Designing a nanobody against an I42 family protease inhibitor

The target was a protease inhibitor I42 family protein from Chitinophaga, possibly a single domain of it, and the binder was a 117-residue nanobody (VHH). All structures and binding outcomes described here were computed, and none was measured in an assay.

Target sequence: MDTIVKTIKTGSSVPVILPGMGTAGFQWFHSTENGHCIEIKPYDYTQDSIVRDAGTSNDEVFMITGVLPGHARVTFEQRRVWEKDGQIINTQTFDITVTQ

Starting design: DVQLVESGGGVVQPGGSLRLSCVASGYTFDTHLMGWYRQAPGKEREKVAHIWPNGRPNYADSAKGRFTISRDESKNTVYLQMNSLRPEDTAAYYCRAVNLVERKQYWGQGTLVTVSS

A model of the two together, with the target as the first chain:
């Protein structure tokens, strides 16, 4: 997967949607370089009556919020939950610029 | 606020095709889930298809293999290509937008599709 570039304002959020394989025990894990300028939270859309009928999938959604001006790189890696050093089967990288 | 205007409905014979359009304003594809629903007379409104901000589509079982949801960011438009239409596809079709950040949904006024001989 290619690196996705996003520019967001401080206080603004963007959703990140990643293809799921939860029935096979895979999840998306993330790590961040210079993460002090952003906040990343999972969004459990299955509990949201407005959104839940839109998905038939195990796709994972994260909300990235700009906290301070700066630049962060977020790397999402898909691997099995129960394997400490399990094989990474997918990777998605985001370059996030947070502006005032 | 998001405003949605559907078009492209009409009368078509079984086996025919139609392309529905939903022109949207007041939103960006990065933050909104877009979709199509339908409601036949006397029935509850049901999902047809969605397209997520990353471009991934999702279809109801009744639509798989026959319908394709797509979008054109330059025109702020979401499409539903409907092929191999059947009489049971007769319904009012509604465009839906969901702002995933604010958790608000918006609906169009609908466009009528009639599939009959």
């Amino acid at each position: 997967m290619d690196t996705i570039v996003k520019t967001i304002k401080t206080g603004s959020s963007v959703p990140v949607i990643l293809p799921g394989m939860g029935t096979a025990g895979f999840q998306w894990f993330h790590s961040t370089e210079n993460g002090h300028c952003i906040e990343i939270k999972p969004y459990d859309y299955t509990q949201d009556s407005i959104v839940r009928d839109a998905g038939t999938s195990n796709d994972e959604v994260f909300m990235i919020t700009g906290v301070l001006p700066g630049h962060a790189r977020v790397t999402f890696e898909q691997r099995r939950v129960w394997e400490k050093d399990g094989q990474i089967i997918n990777t998605q990288t985001f370059d996030i610029t947070v502006t005032q | 606020d998001v405003q949605l205007v559907e078009s492209g409905g009409g009368v078509v014979q079984p086996g025919g095709s139609l392309r529905l359009s939903c022109v949207a304003s007041g939103y960006t594809f990065d933050t909104h889930l877009m979709g199509w629903y339908r409601q036949a007379p006397g029935k509850e409104r049901e999902k047809v298809a969605h397209i997520w901000p990353n471009g991934r589509p999702n279809y109801a079982d009744s639509a798989k293999g026959r319908f394709t949801i797509s979008r054109d960011e330059s025109k702020n438009t979401v499409y539903l290509q409907m092929n191999s239409l059947r009489p049971e596809d007769t319904a009012a079709y509604y465009c839906r937008a969901v702002n995933l950040v604010e958790r608000k949904q918006y609906w169009g006024q609908g466009t009528l599709v009639t599939v009959s001989s």

Residues are numbered sequentially along each chain, without an antibody numbering scheme. The starting design sat against a helical stretch of the target and the strands beside it. In CDR2, Trp52 lay against target Ile17, Tyr45, Val51 and Ala54, while Asn54 hydrogen-bonded to the backbone of target Ile17. CDR3 reached across target Ser13, Pro15, Tyr43, Ile50 and Val51. Salt bridges joined binder Asp30 to target Lys6, and binder Arg56, Arg96 and Arg103 to target Asp59, Asp53 and Asp48, respectively. Framework residues Tyr37 and Lys47 also hydrogen-bonded to target Asp53.

In each round, a script made replacements in the incumbent, meaning the best design so far, and the variant was compared with it.

Round 1. With D30Y in CDR1 and R56W in CDR2, the design was predicted to bind far more weakly. Asp30 had paired with target Lys6, and Arg56 with target Asp59 while resting on Pro19. Neutral aromatic rings cannot form those salt bridges, but the variant had no reliable pose to show which replacement mattered. The starting design remained the incumbent.

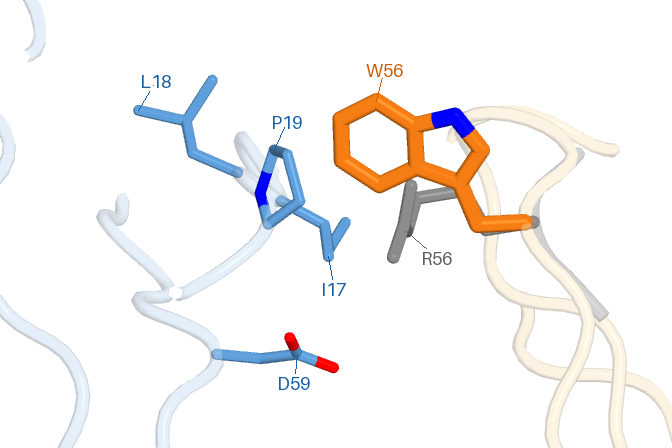
R56W near target Ile17, Pro19 and Asp59, with the old side chain in gray, the new one in orange and the target's residues in blue. Here and below, any dashes link polar atoms that lie close in one sampled model; the text goes by what most predictions agree on, which may be fewer bonds.

Round 2. P53I in CDR2, with V101S and Q105Y in CDR3, made the modelled interface deteriorate sharply. The original side chains had rested on target Ile17, Ser13 and Ile50, respectively. Losing proline's rigidity or valine's nonpolar surface could have contributed, but the variant could not be placed with confidence and was dropped.

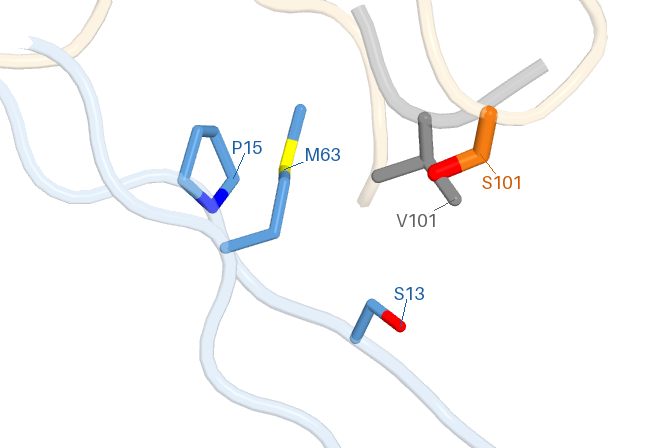
V101S near target Ser13, Pro15 and Met63, with the variant laid onto the earlier design's pose.

Round 3. R56H alone left predicted affinity about the same. Histidine kept the contact with target Pro19 but gave up the salt bridge to target Asp59. That charge pair therefore seemed dispensable, perhaps because water competes well for such groups. The incumbent stayed.

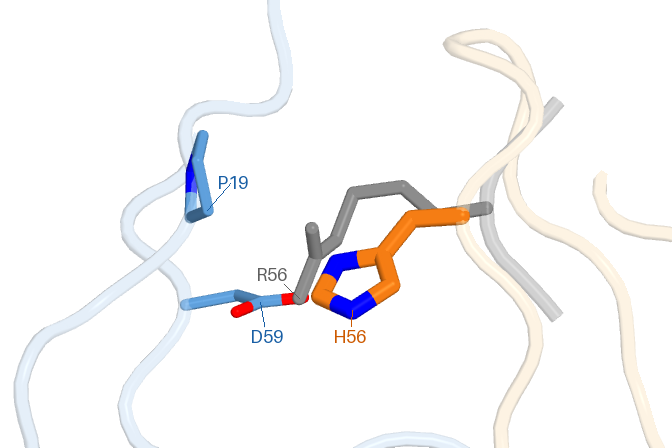
R56H beside target Pro19 and Asp59.

Round 4. The combination of L33F in CDR1, N58D in CDR2 and V98F in CDR3 was predicted to destabilize the complex. Phe33 added target Ile50 to its contact with Ala54, and Phe98 spread from target Ile50 onto Asp48 and Val51. However, Asp58 only touched target Ala54, where asparagine had hydrogen-bonded to Thr56, and binder Arg96 lost its bond to the backbone of target Ile50. The added packing may not have repaid those losses, and the set was discarded.

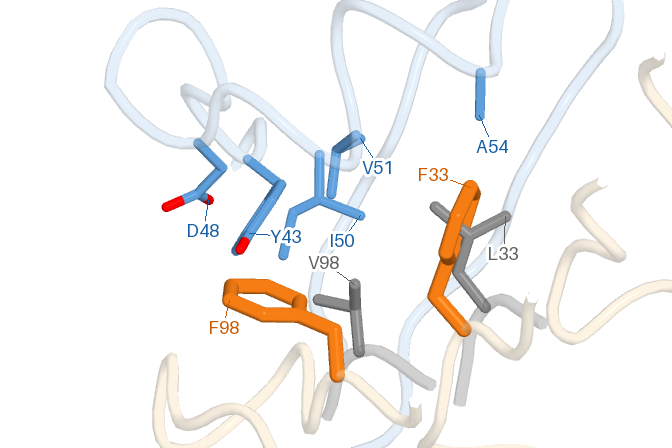
V98F and L33F among target Tyr43, Asp48, Ile50, Val51 and Ala54.

Round 5. After W52S in CDR2 and R103Y in CDR3, predicted affinity decreased steeply. Serine is too small to cover the broad target patch beneath Trp52, and tyrosine cannot reproduce the salt bridge from Arg103 to target Asp48. Either loss could have been costly. No dependable pose emerged, and neither replacement was kept.

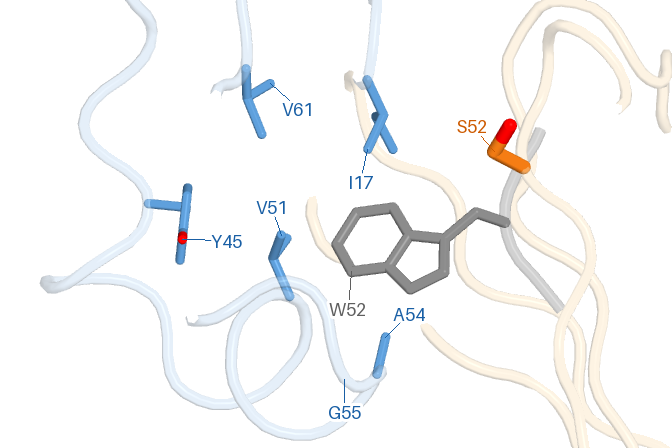
W52S with target Ile17, Tyr45, Val51 and Ala54.

Round 6. R56K together with L100M in CDR3 gave a design predicted to bind more tightly. Lysine held the salt bridge to target Asp59 but left Pro19. Methionine stayed on target Pro15 without leucine's contact to Val51. Its flexible, unbranched chain may have fitted more comfortably, though the contacts did not explain the gain. Both replacements passed into the new incumbent.

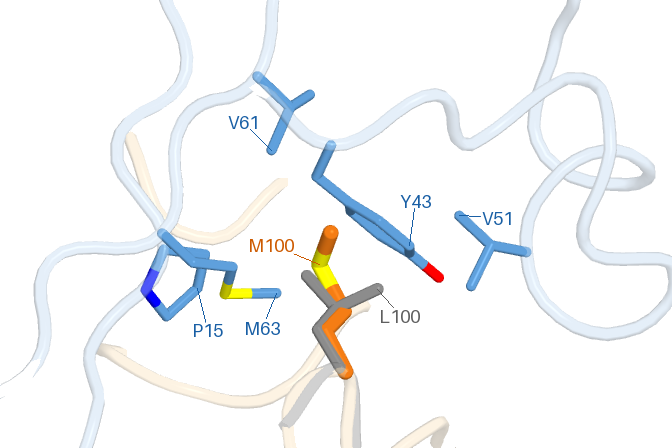
L100M near target Pro15, Tyr43, Val51 and Met63.

Round 7. When L33F, N58D and V98L were combined, the modelled interface deteriorated. Phe33 and Leu98 each gained contact with target Val51, while position 58 only grazed the target before and after. Meanwhile Trp52 lost target Val51 and Ala54, and Asn54 lost its hydrogen bond. The larger side chains may have pushed CDR2 out of place, and the incumbent stood.

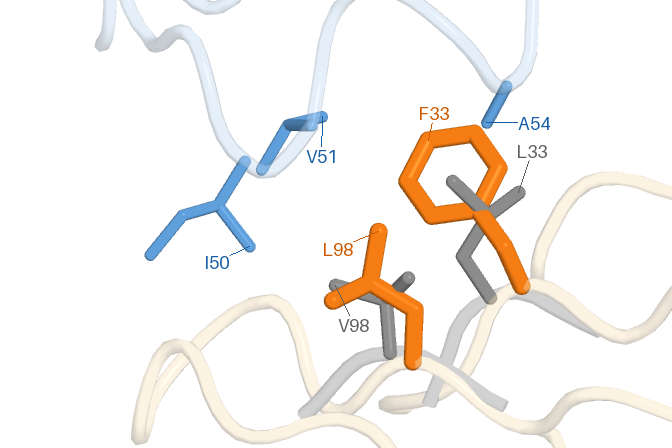
V98L and L33F beside target Ile50, Val51 and Ala54.

Round 8. P53Y by itself decreased predicted affinity. Proline had rested on target Ile17, whereas tyrosine also reached target Lys6 and Pro15 and hydrogen-bonded to the Pro15 backbone. Although some neighbors gained contacts too, Asp30 lost its salt bridge, Thr31 left target Pro15 and Trp52 left target Tyr45. The large ring seemed to win its contacts at the expense of existing ones, so proline was retained.

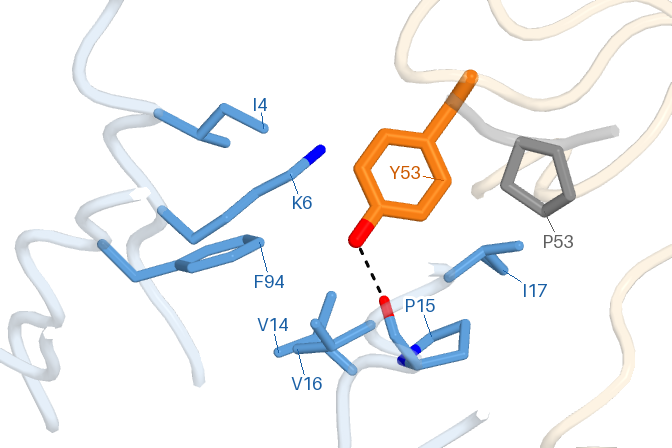
P53Y near target Lys6, Pro15 and Ile17.

Round 9. The single replacement N54S was predicted to destabilize the complex severely. Asparagine had both lain against target Ile17 and hydrogen-bonded to its backbone, but serine scarcely reached it. Binder Thr31 also lost target Pro15. A backbone partner cannot swing toward a shorter side chain, so the length and geometry of the amide probably mattered. Asn54 stayed.

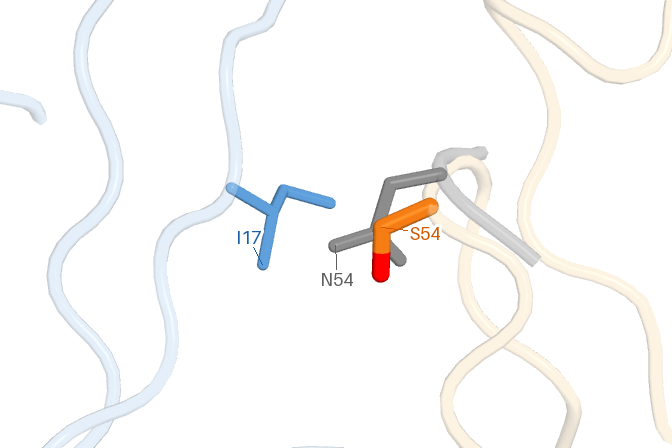
N54S next to target Ile17.

Round 10. A variant carrying T31Q in CDR1, H50M in CDR2 and Q105S was predicted to bind more weakly. Gln31 exchanged packing on target Pro15 for a hydrogen bond to the Ser13 backbone. Met50 touched target Ala54 as histidine had, and Ser105 nearly lost target Ile50. As in round 7, Trp52 lost part of its footing and Asn54 its hydrogen bond, which may have outweighed the new bond. Nothing was carried forward.

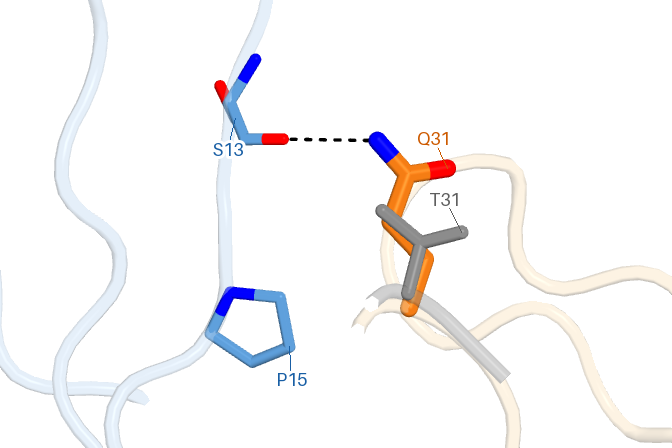
T31Q beside target Ser13 and Pro15.

Round 11. With V98W alone, the modelled interface deteriorated. Tryptophan kept target Ile50 and added Asp48, and binder Met100 gained a backbone hydrogen bond to target Tyr43. Against this, Trp52 left target Tyr45, Lys56 packed less against target Asp59, and Arg96 lost its bond to the target backbone. The indole was probably too bulky to fit without shifting its neighbors, and valine remained.

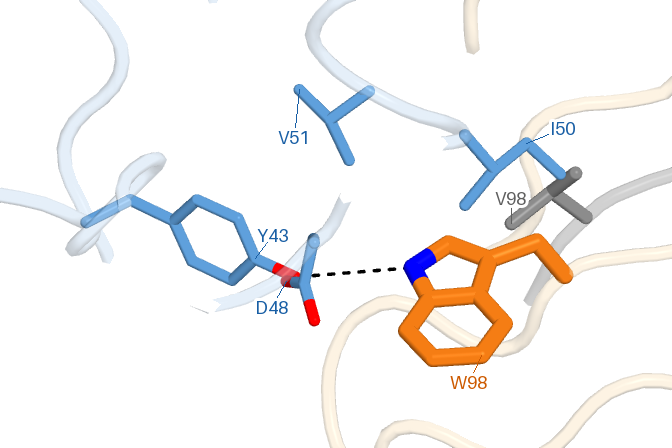
V98W among target Tyr43, Asp48, Ile50 and Val51.

Round 12. Under T31V, L33K and V98A, predicted affinity decreased. The pose shifted, and Lys33 formed a salt bridge with target Asp48 in place of leucine's contact with Ala54. Val31 and Ala98 made only glancing contacts, while His50 and Trp52 both lost target Ala54. A new charge pair apparently could not compensate for so much nonpolar packing, and the variant was set aside.

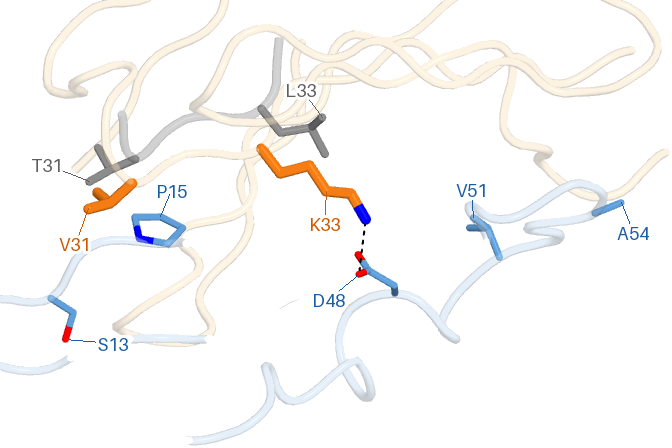
T31V and L33K with target Ser13, Pro15, Asp48, Val51 and Ala54.

Round 13. H50L, K56R and the CDR3 replacement R96P were together predicted to stabilize the complex. Leu50 covered target Ile50, Asp53 and Ala54, where histidine had met only Ala54. Arg56 regained target Pro19 and kept the salt bridge. Pro96 packed against target Ile50 instead of hydrogen-bonding to its backbone, and binder Leu33 and Tyr37 closed in on it too. Better burial of this isoleucine plausibly outweighed the packing lost by Thr31, Trp52 and Asn54, although no single replacement could be credited. All three entered the incumbent.

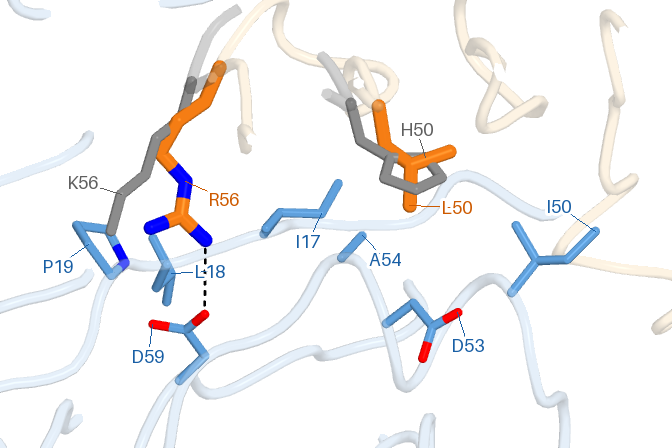
K56R and H50L with target Pro19, Ile50, Asp53, Ala54 and Asp59.

Round 14. Combining T31I, L50H and M100L gave a design predicted to bind more weakly. Ile31 settled on target Pro15, but His50 lost target Ile50. Leu100 lost target Val51, which methionine had by then reached, and binder Asn58 lost a hydrogen bond to the backbone of target Ala54. Thinner coverage of the helical stretch was a likely cause, and the incumbent held.

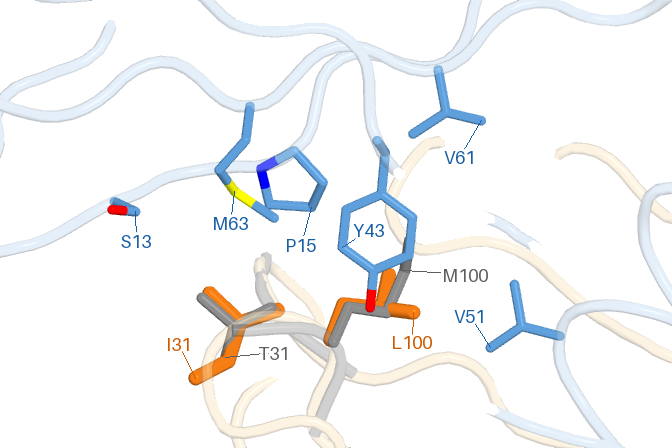
M100L and T31I near target Ser13, Pro15, Tyr43 and Val51.

Round 15. L50V made little difference to predicted affinity. Valine kept only target Ala54 of leucine's partners, and binder Leu33 lost target Ile50, while Trp52 gained target Gly55. The position thus seemed to tolerate a smaller aliphatic side chain even without direct contact to target Ile50. Leucine was kept.

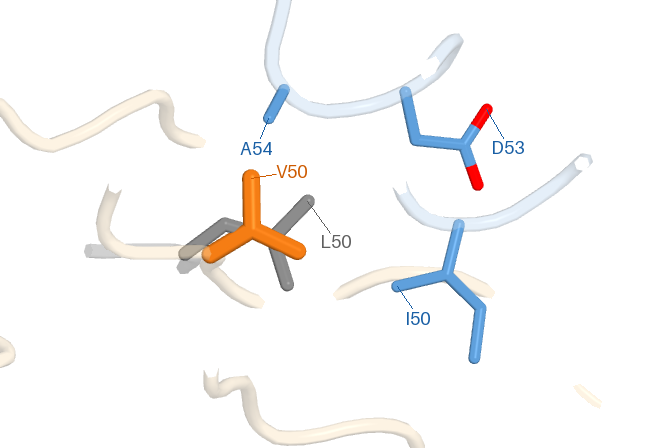
L50V beside target Ile50, Asp53 and Ala54.

Round 16. With L33V as the only replacement, predicted affinity increased. Leucine had touched target Ile50, Val51 and Ala54, and valine touched only Val51. Yet Trp52 gained target Tyr45 and Gly55, and Arg103 gained packing against target Gln47. The shorter side chain probably let the surrounding loops seat more closely. This variant became the incumbent.

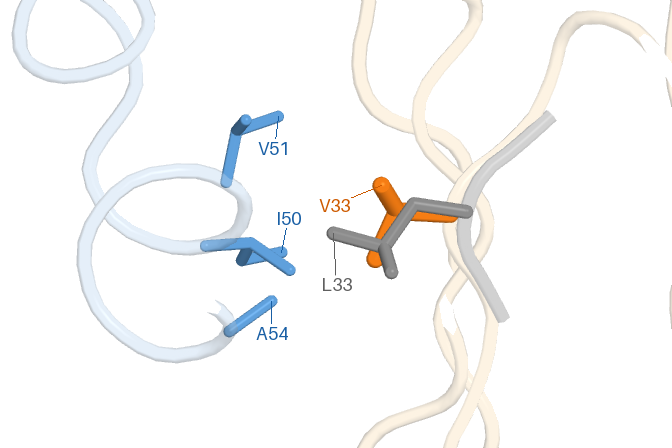
L33V beside target Ile50, Val51 and Ala54.

Round 17. N54P caused the modelled interface to deteriorate greatly. Proline made no lasting contact with the target, so the hydrogen bond to the backbone of target Ile17 vanished, and Arg56 also left target Pro19. Proline lacks a hydrogen-bond donor and may have distorted the loop as well. As with serine, the result pointed to a need for the amide, which was retained.

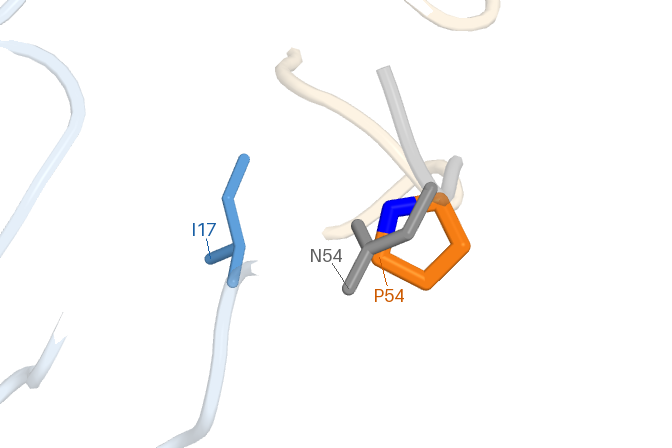
N54P next to target Ile17.

Round 18. The pair W52F and R103Q was predicted to destabilize the complex. Phenylalanine kept target Ile17, Ala54 and Gly55 but lost Tyr45, Val51 and Val61. Lacking the indole NH, it also lost a hydrogen bond to the backbone of target Ala54. Gln103 hydrogen-bonded to target Tyr43 but gave up arginine's bonds to target Gln47 and the Asp44 backbone. Both side chains appeared too small for their sites, though their effects were not separated, and neither was adopted.

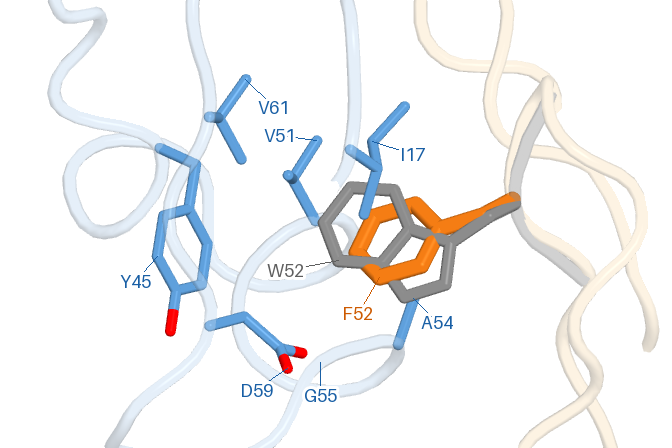
W52F among target Ile17, Tyr45, Val51, Ala54, Gly55 and Val61.

Round 19. With L50H and M100L, the design was predicted to bind much more weakly. His50 again lost target Ile50, and Arg103 lost its packing on target Gln47, while Leu100 kept methionine's contacts. A polar ring may have suited this nonpolar patch poorly, but the replacements were not tested apart, and the small contact changes did not explain so large a decline. The incumbent stayed.

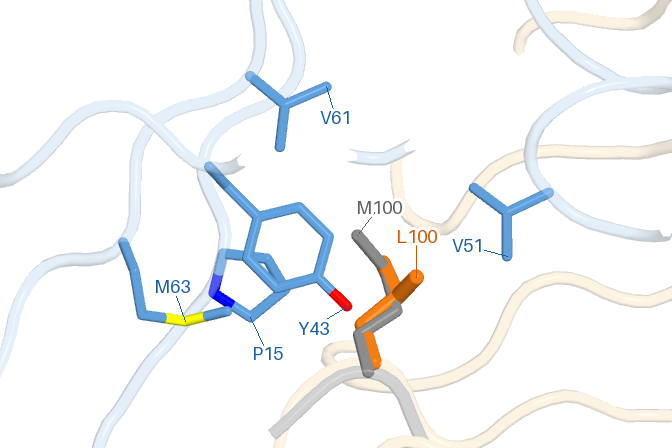
M100L near target Pro15, Tyr43, Val51 and Met63.

The best design overall came from round 16 and differed from the start by L33V, H50L, R96P and L100M, with position 56 back at arginine. It was predicted to bind far more tightly than the starting design, and its interface was modelled with confidence.

Final design: DVQLVESGGGVVQPGGSLRLSCVASGYTFDTHVMGWYRQAPGKEREKVALIWPNGRPNYADSAKGRFTISRDESKNTVYLQMNSLRPEDTAAYYCPAVNMVERKQYWGQGTLVTVSS

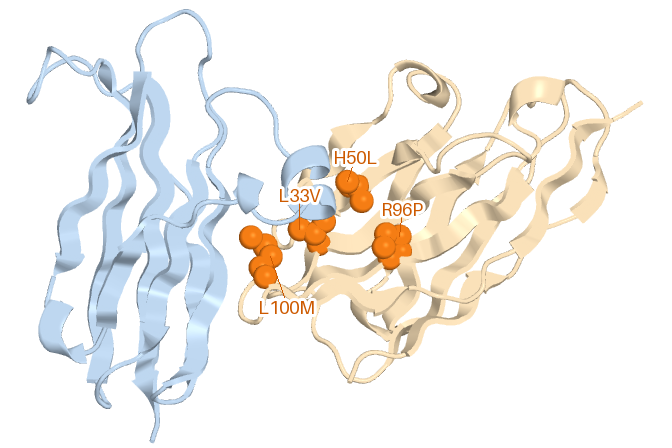
The whole final complex, with the target in pale blue, the binder in pale orange and the side chains that differ from the start as orange spheres.

For this target, the predictions favored compact nonpolar side chains around its Ile50, Val51 and Ala54. On the binder, that meant valine at 33 and 98, leucine or valine at 50, and proline at 96, although the proline was never tested alone. They also favored a broad Trp52 spanning target Ile17, Tyr45 and Val51, a small Pro53 beside it, and above all an Asn54 able to reach the backbone of target Ile17. Met100 over target Pro15 and Tyr43, and the long polar Arg103 near target Asp44 and Gln47, were supported only by combined replacements. Position 56 accepted histidine without a salt bridge.

The predictions argued against bulky rings at binder positions 53 and 98, and against serine or proline at 54. Less directly, they disfavored phenylalanine or lysine at 33, histidine at 50 and smaller residues at 52. Extra contacts generally brought no predicted benefit when they loosened the hold of Trp52 and Asn54.